# Reading mutations at a nanobody–ferredoxin interface

The nanobody studied here covered a largely helical surface of a *Streptomyces* ferredoxin, where aromatic and small hydrophobic side chains lay among charged ones. Every structure and outcome below was computed by a prediction model, and none was measured.

Target: MTNGTVAAPTPAAPAALPGLTAAVREVLRLPTRDTVTDSQARGADCVWCGRGALNAETAVDLGEQHDETGTGWFPRACLKCAADRAHKGLFAHTPACEQCVDEAVLCPVGRALYRLVREGRRA

Starting nanobody: QVQLQESGGGLVQAGGSLRLSCAVSGITSVPDLMYWYRQAPGKQRELVAIISSSGFIGYADSAKGRFTISRDNTKNTVYLQMDNLKPEDTAVYYCNAILDFESYWGQGTQVTVSS

Computed backbone of the complex, before any changes:
């Protein structure tokens, strides 16, 4: 956590899912801060579909982001939206990734996206 | 044992059509992801299409508008309908299934498109 440069809320966000790195978040294609509501930016509503009252145990923590002024925001997503994005991410990532040219889940990015796809089946 | 078997390949003239099948056996649940890949002589294997158990479908740029992936869960079979075939579609076509973090491959079926 960077000290003193981000006006982040107190850390009470649920633990991020394993393997959800910055590289994975980039493939998921998060919206920019200016395109979402304050409730989405706080992580109260799904950053993609806007569904409120996210389940703290099943919501996907997408990690702290910063806008162009350096102000932090905390996107989260419902499992369904995360899975939908992970499907698109798998298809977009596979042609560009040498490890994935033979097997779609070999690399850390591919495996993380596949995990999100599986979790979405439960939703 | 999970096994995949492709069929439906063959020789076809440019502009023609083929339907490939990938029959999956030895499973107790539908694979999470199914892919079609192809590999032309001297080239790297490339992704052609994806279909997921939730119904997501994607196509490589070279396949869009000409190829259609579909599945029949009662037969555990995935299809690739290939229309308006071109000589550059000549390749061995492989299906690949992902189930429980494991990847399974078929042996491939040859598609040859003559000009």
């Amino acid at each position: 956590m960077t000290n003193g440069t981000v006006a982040a809320p107190t850390p009470a966000a649920p633990a991020a899912l394993p393997g959800l790195t910055a590289a994975v978040r980039e493939v998921l294609r998060l919206p920019t801060r200016d395109t979402v509501t304050d409730s989405q930016a706080r992580g109260a509503d799904c950053v993609w579909c806007g569904r409120g009252a996210l389940n703290a145990e099943t919501a996907v923590d997408l990690g702290e982001q910063h806008d162009e002024t350096g102000t932090g925001w905390f996107p989260r997503a419902c499992l369904k939206c995360a899975a939908d994005r992970a499907h698109k991410g798998l298809f977009a990532h596979t042609p560009a990734c040498e490890q994935c040219v033979d097997e779609a889940v070999l690399c850390p990015v591919g495996r993380a996206l596949y995990r999100l796809v599986r979790e979405g089946r439960r939703a | 044992q999970v096994q995949l078997q492709e069929s439906g390949g063959g020789l076809v003239q440019a502009g023609g059509s083929l339907r490939l099948s990938c029959a999956v056996s030895g499973i107790t649940s539908v694979p999470d992801l199914m892919y079609w890949y192809r590999q032309a002589p001297g080239k790297q294997r490339e992704l052609v299409a994806i279909i997921s158990s939730s119904g997501f479908i994607g196509y490589a740029d070279s396949a869009k508008g000409r190829f259609t992936i579909s599945r029949d869960n009662t037969k555990n079979t995935v299809y690739l309908q290939m229309d308006n075939l071109k000589p550059e579609d000549t390749a061995v076509y492989y299906c690949n299934a992902i189930l429980d973090f494991e990847s399974y491959w078929g042996q491939g079926t040859q598609v040859t498109v003559s000009s």

Residues are numbered sequentially along each chain, without an antibody numbering scheme. All mutations were in the nanobody, and ferredoxin residues are marked "target". Each mutant was built on and compared with the parent, the best design up to that point.

## 1. Y35D/G58I

Y35 in CDR1 rested against target A104, while G58 in CDR2 grazed target F91. Predicted binding was much weaker, and the mutant could not be placed reliably on the target. Aspartate may have been a poor substitute for a ring beside a nonpolar methyl group.

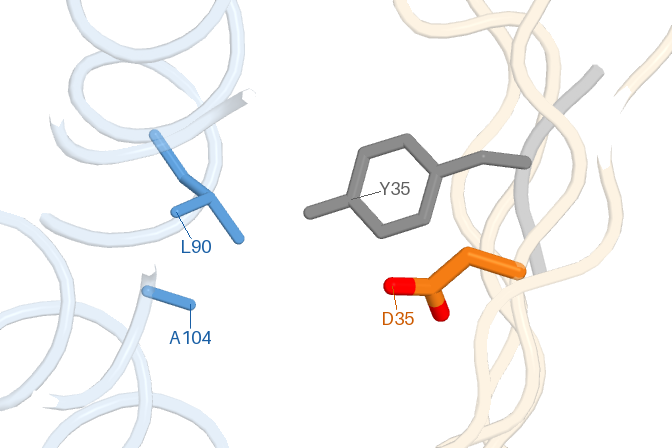
Y35D is shown with target L90 and A104, with the old side chain gray, the new one orange and target residues blue. Here and below, any dashes link polar atoms that lie close in one sampled model; the description keeps to bonds found in a majority of the models.

## 2. Y59D/L99Y

Both positions were peripheral: Y59 in CDR2 brushed target F91, and L99 in CDR3 brushed target Y114. The pair was expected to reduce affinity sharply. No dependable complex emerged, and such light contacts did not explain the loss.

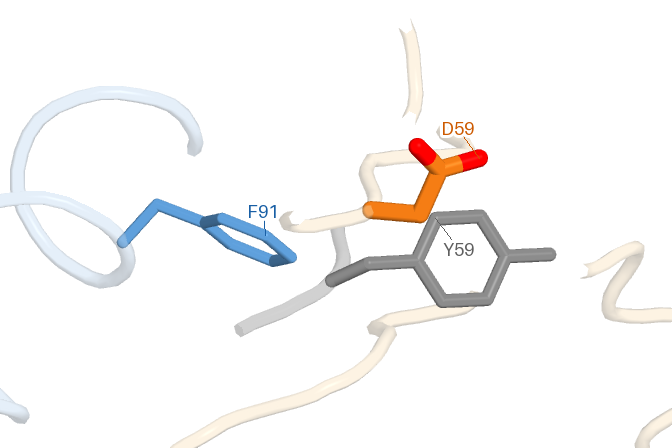
Y59D is shown with target F91.

## 3. D32S/I98D/F101I/S103T

D32 in CDR1 formed salt bridges with target R118 and R121 and hydrogen-bonded to target Y114. In CDR3, I98 met target V105 and Y114, F101 met target R111, Y114 and R118, and S103 met target E103.

Predicted binding fell steeply, leaving the docking uncertain. Removing one carboxylate from the arginines while putting another into a hydrophobic contact could both have been costly.

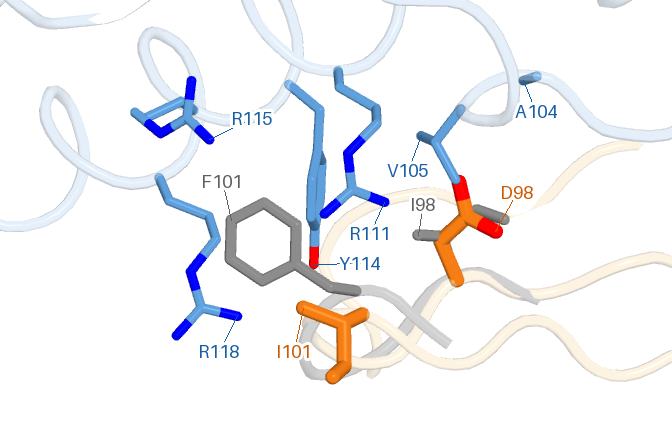
F101I and I98D, overlaid on the parent's pose, are shown with target V105, R111, Y114 and R118.

## 4. D32N/G58S

D32 paired with the two target arginines, and G58 lay at the edge of target F91. This mutant was expected to bind far more weakly and had no trustworthy binding mode. Asparagine resembles aspartate but is neutral, which suggested that charge mattered, although G58S may have contributed.

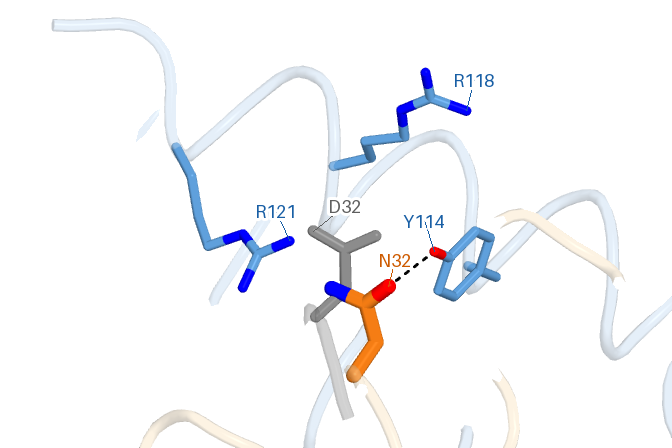
D32N is shown with target Y114, R118 and R121.

## 5. D100Q/F101I

In CDR3, D100 made a salt bridge with target R118, and F101 lay against target R111, Y114 and R118. Both hydrogen-bonded through their backbones to target Y114. Much weaker binding was predicted, with no settled orientation. Losing a charge and a ring together probably loosened the loop's hold.

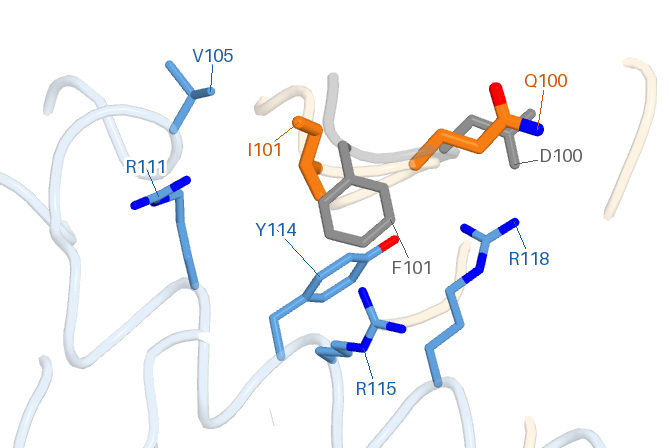
F101I and D100Q are shown with target R111, Y114 and R118.

## 6. D100Y/F101M

The same salt bridge and ring contacts were involved, now with tyrosine and flexible methionine as replacements. A large drop in affinity was expected, and the complex was poorly defined. An aromatic ring one position earlier apparently could not stand in for the original pair.

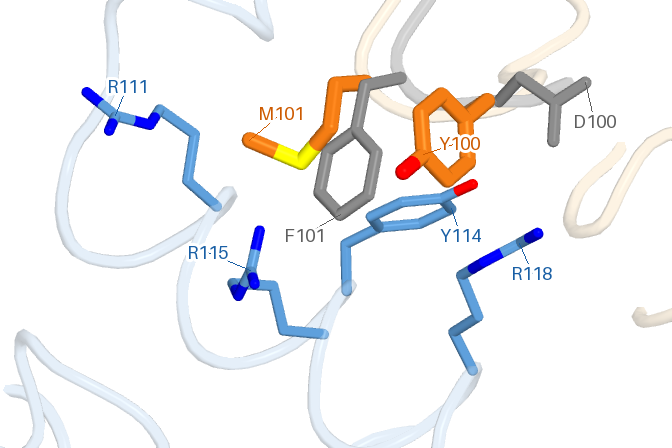
F101M and D100Y are shown with target R111, Y114 and R118.

## 7. V30I/F101W

V30 in CDR1 had no lasting target contact, whereas F101 sat among target R111, Y114 and R118. Predicted binding was stronger, and this mutant became the parent.

W101 kept those contacts and the backbone hydrogen bond, and also reached target R115. A broad indole can lie along arginine side chains, which may have helped in this pose. I30 remained off the target, but its contribution was not tested separately.

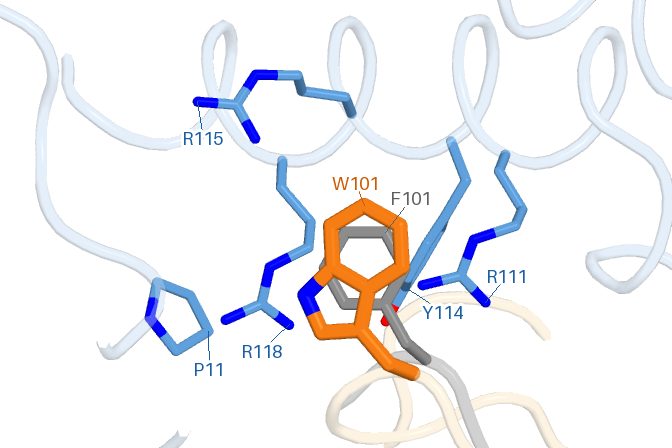
F101W, with the old binder overlaid on the new pose, is shown with target R111, Y114, R115 and R118.

## 8. L33I/S53Q/Y59R/D100K

L33 in CDR1 leaned on target Y114, and D100 paired with target R118. In CDR2, S53 and Y59 only skimmed target R121 and F91, respectively. These mutations were expected to reduce affinity greatly, and no credible complex was found. Lysine at 100 may have repelled the arginine that aspartate had attracted.

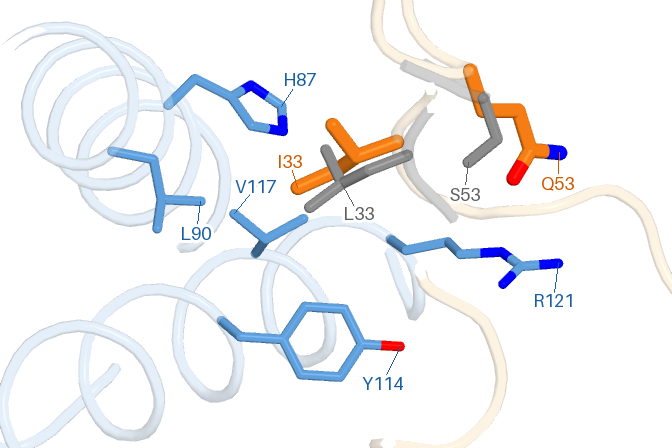
L33I and S53Q are shown with target H87, Y114 and R121.

## 9. F56L/I57Y

F56 in CDR2 covered target H87 and K88, while I57 had no consistent partner. Predicted binding was far weaker, and the nanobody's position was unresolved. Leucine lacks the flat face that phenylalanine can offer a histidine, a plausible cause of the loss.

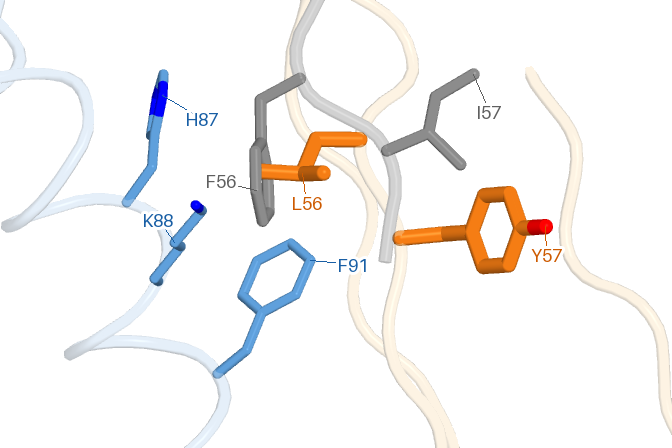
F56L and I57Y are shown with target H87, K88 and F91.

## 10. Y35R/S52G

Y35 touched target A104, and S52 in CDR2 nestled against target H87 and hydrogen-bonded to it. The modelled result was much weaker binding.

The nanobody shifted. R35 hydrogen-bonded to the backbone of target V101, G52 scarcely reached target H87, and CDR1 gained contacts with target H87 and R121. Meanwhile, L33 left target Y114, and framework L47 and W105 lost interactions with target P95 and D102. The new contacts apparently did not repay the losses.

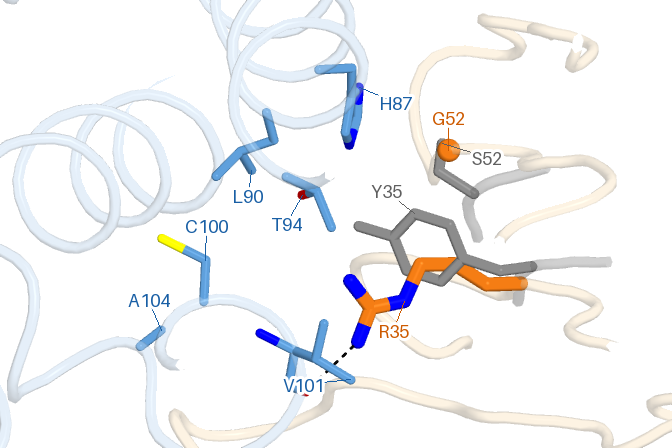
Y35R and S52G are shown with target H87, L90, V101 and A104.

## 11. F56P/D100G

F56 lay over target H87 and K88, and D100 engaged target R118. Expected affinity dropped heavily, with no reliable docking. Besides removing a ring and a charge, proline could have constrained CDR2 while glycine loosened CDR3.

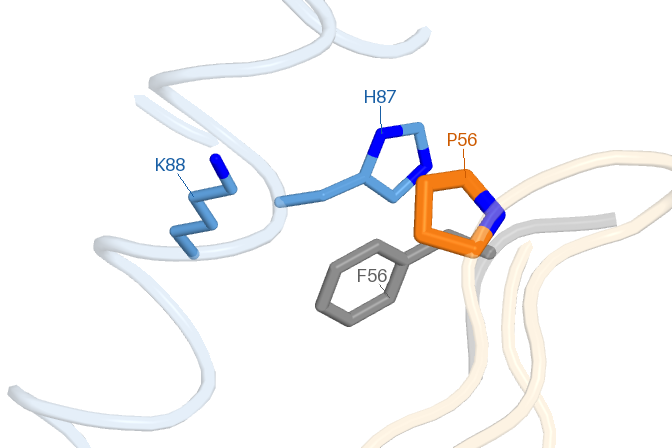
F56P, overlaid on the parent's pose, is shown with target H87 and K88.

## 12. Y35F/S52Y

Y35 adjoined target A104, and little S52 hydrogen-bonded to target H87. Binding was predicted to be much weaker, and the arrangement of the chains was uncertain. Tyrosine may have been too bulky at 52, though the hydroxyl lost at 35 could also have mattered.

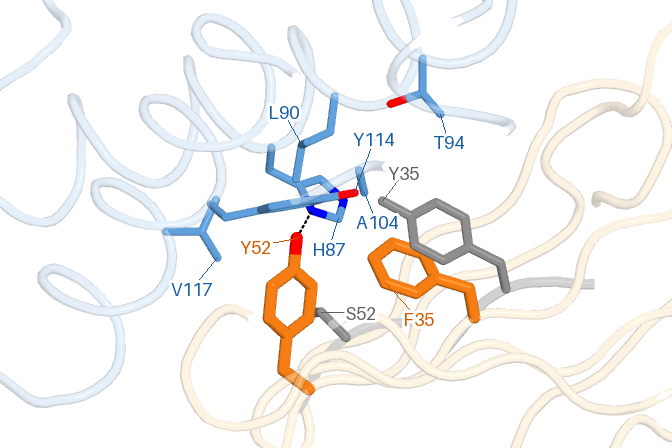
S52Y and Y35F are shown with target H87, L90, A104 and Y114.

## 13. L33V/I51E/S54H/W101F

L33 contacted target Y114, and W101 spanned target R111, Y114, R115 and R118. In CDR2, I51 had no steady partner and S54 just reached target H87. The combination was expected to enhance affinity and became the parent.

The pose moved. H54 hydrogen-bonded to target D84 and met target A83, H87, G120 and R121. The restored F101 touched target V105, R111 and Y114 and made a backbone-to-backbone hydrogen bond with target V105. V33 kept its contact, and E51 made none.

Elsewhere, Y35 took over from D32 in hydrogen-bonding to target Y114, and I30 reached target R121. The gain may have come from this overall reseating, so no single mutation could be credited.

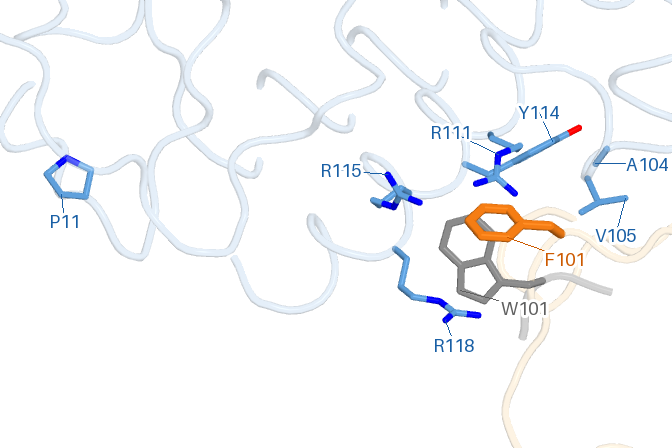
W101F is shown with target V105, R111, Y114, R115 and R118.

## 14. Y35P/Y59D

Y35 now hydrogen-bonded to target Y114, while Y59 still only brushed target F91. Predicted binding weakened drastically, and no convincing complex formed. Proline could not supply that hydrogen bond and may have distorted the backbone, but Y59D had also appeared in an earlier losing mutant.

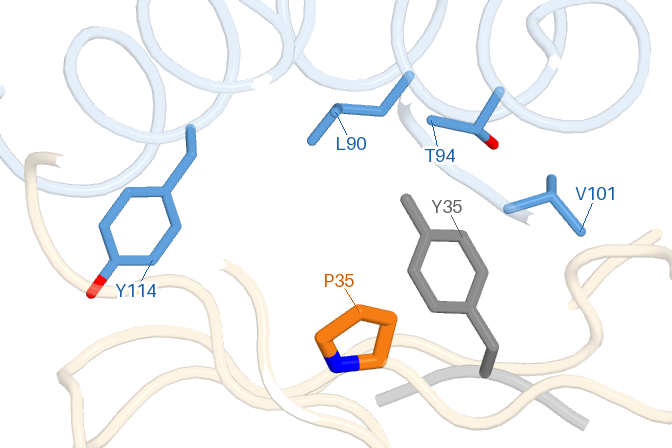
Y35P is shown with target L90, T94, V101 and Y114.

## 15. H54G/I57Y

H54 hydrogen-bonded to target D84 and touched target A83, H87, G120 and R121, whereas I57 lightly met target H87. Stronger binding was predicted, and both mutations were carried forward.

G54 had no lasting contact, but the Y57 backbone hydrogen-bonded to target H87, and F56 gained target A83. Glycine perhaps let CDR2 settle closer, making histidine's contacts dispensable. I57Y had lost alongside F56L in mutant 9, so its effect may have depended on its neighbors.

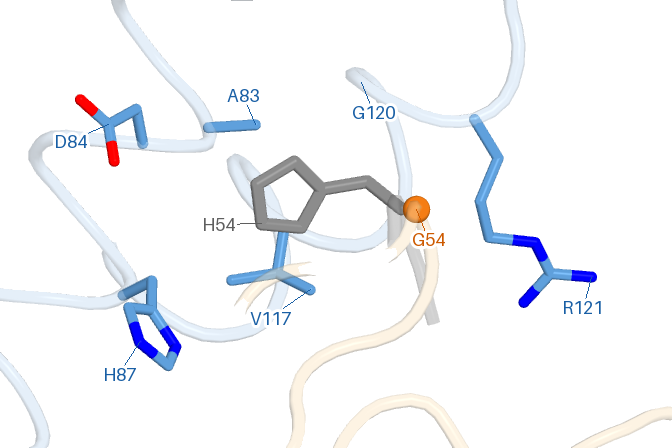
H54G is shown with target A83, D84, H87 and R121.

## 16. S29N/I50W/F56H/N96S

In CDR2, I50 lay against target H87 and F91, and F56 against target A83, D84 and H87. S29 in CDR1 and N96 in CDR3 grazed target R118 and V101, respectively. This set was expected to reduce affinity severely and gave no dependable pose. Tryptophan may have crowded position 50, while histidine offered a more polar ring at 56.

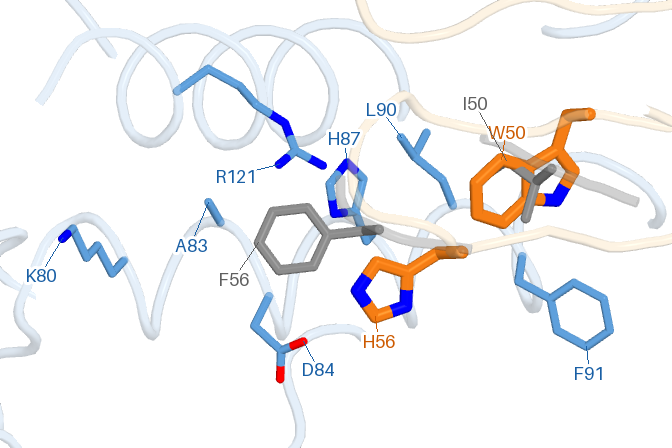
F56H and I50W are shown with target A83, D84, H87 and F91.

## 17. I30V/I50T/D100N/F101I

I30 touched target R121, I50 touched target H87 and F91, and D100 paired with target R118. F101 met target V105, R111, Y114 and R115. Predicted binding was weaker.

V30 gained a backbone hydrogen bond to target R121, and T50 a hydrogen bond to target H87. However, N100 touched target R118 without a salt bridge, I101 kept only its nonpolar contact with target V105, and Y57 lost its hydrogen bond. The diminished CDR3 contacts probably outweighed the additions.

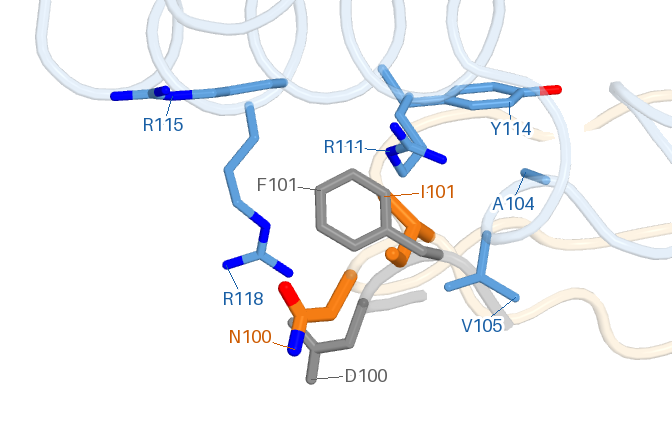
F101I and D100N are shown with target V105, R111, Y114, R115 and R118.

## 18. D32P/Y35F

D32 bridged target R118 and R121, while Y35 met target V101 and hydrogen-bonded to target Y114. Far lower affinity was expected, and the model found no reliable placement. Neither replacement could make those polar interactions, which likely explained the decline.

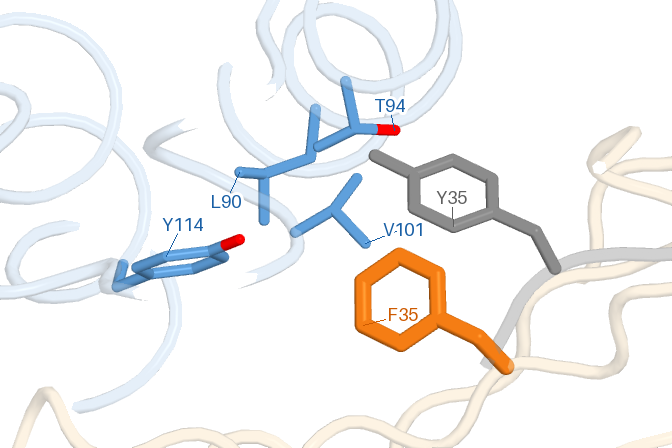
Y35F is shown with target L90, T94, V101 and Y114.

## 19. S53A/Y57I/G58A/I98V

S53 touched target R121, the Y57 backbone hydrogen-bonded to target H87, G58 skimmed target H87 and F91, and I98 met target Y114. Predicted binding was much weaker.

A53, I57 and V98 preserved those interactions, and A58 rested on target F91. Y35 traded target V101 for target T94, and S52 lost target V117. These modest changes did not account for so large a drop.

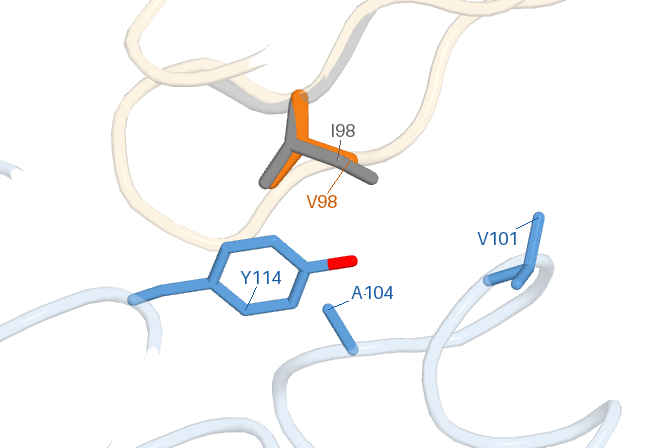
I98V is shown with target V101, A104 and Y114.

## What the predictions favor

Mutant 15 was the best design overall, with a confidently modelled interface and much stronger predicted binding than the start. Its net mutations were V30I/L33V/I51E/S54G/I57Y.

Final nanobody: QVQLQESGGGLVQAGGSLRLSCAVSGITSIPDVMYWYRQAPGKQRELVAIESSGGFYGYADSAKGRFTISRDNTKNTVYLQMDNLKPEDTAVYYCNAILDFESYWGQGTQVTVSS

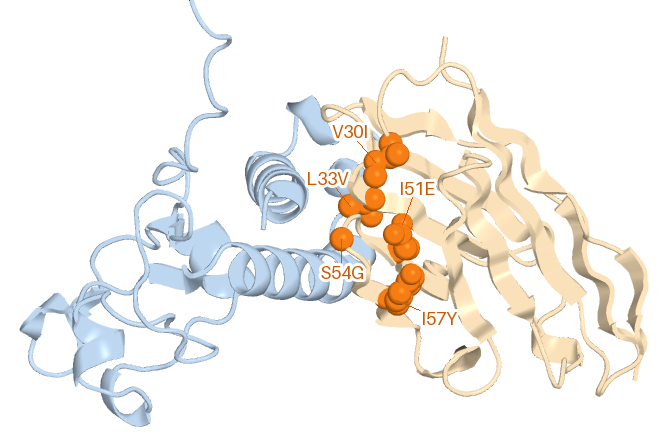
The whole final complex is shown with the target pale blue, the binder pale orange and side chains that differ from the start as orange spheres.

Because mutations always came in groups, preferences at single positions remain inferences. The predictions favored acidic D32 and D100 facing target R118, with D32 also reaching target R121. Around target Y114, they favored hydrophobic V33 and I98, the ring and hydroxyl of Y35, and an aromatic residue at 101, either phenylalanine or tryptophan depending on context.

Around target H87 and F91, the preferred arrangement had aliphatic I50, small polar S52 and aromatic F56, with G54 and Y57 together in the loop. Framework residues completed the interface: L47 met target F91 and P95, Y37 and W105 met target V101, and R45 formed a salt bridge with target D102.

The changes to avoid were those found only in mutants with weaker predicted binding: removing either aspartate, replacing Y35, S52, F56 or G58, adding bulk at 50, or giving up the ring at 101.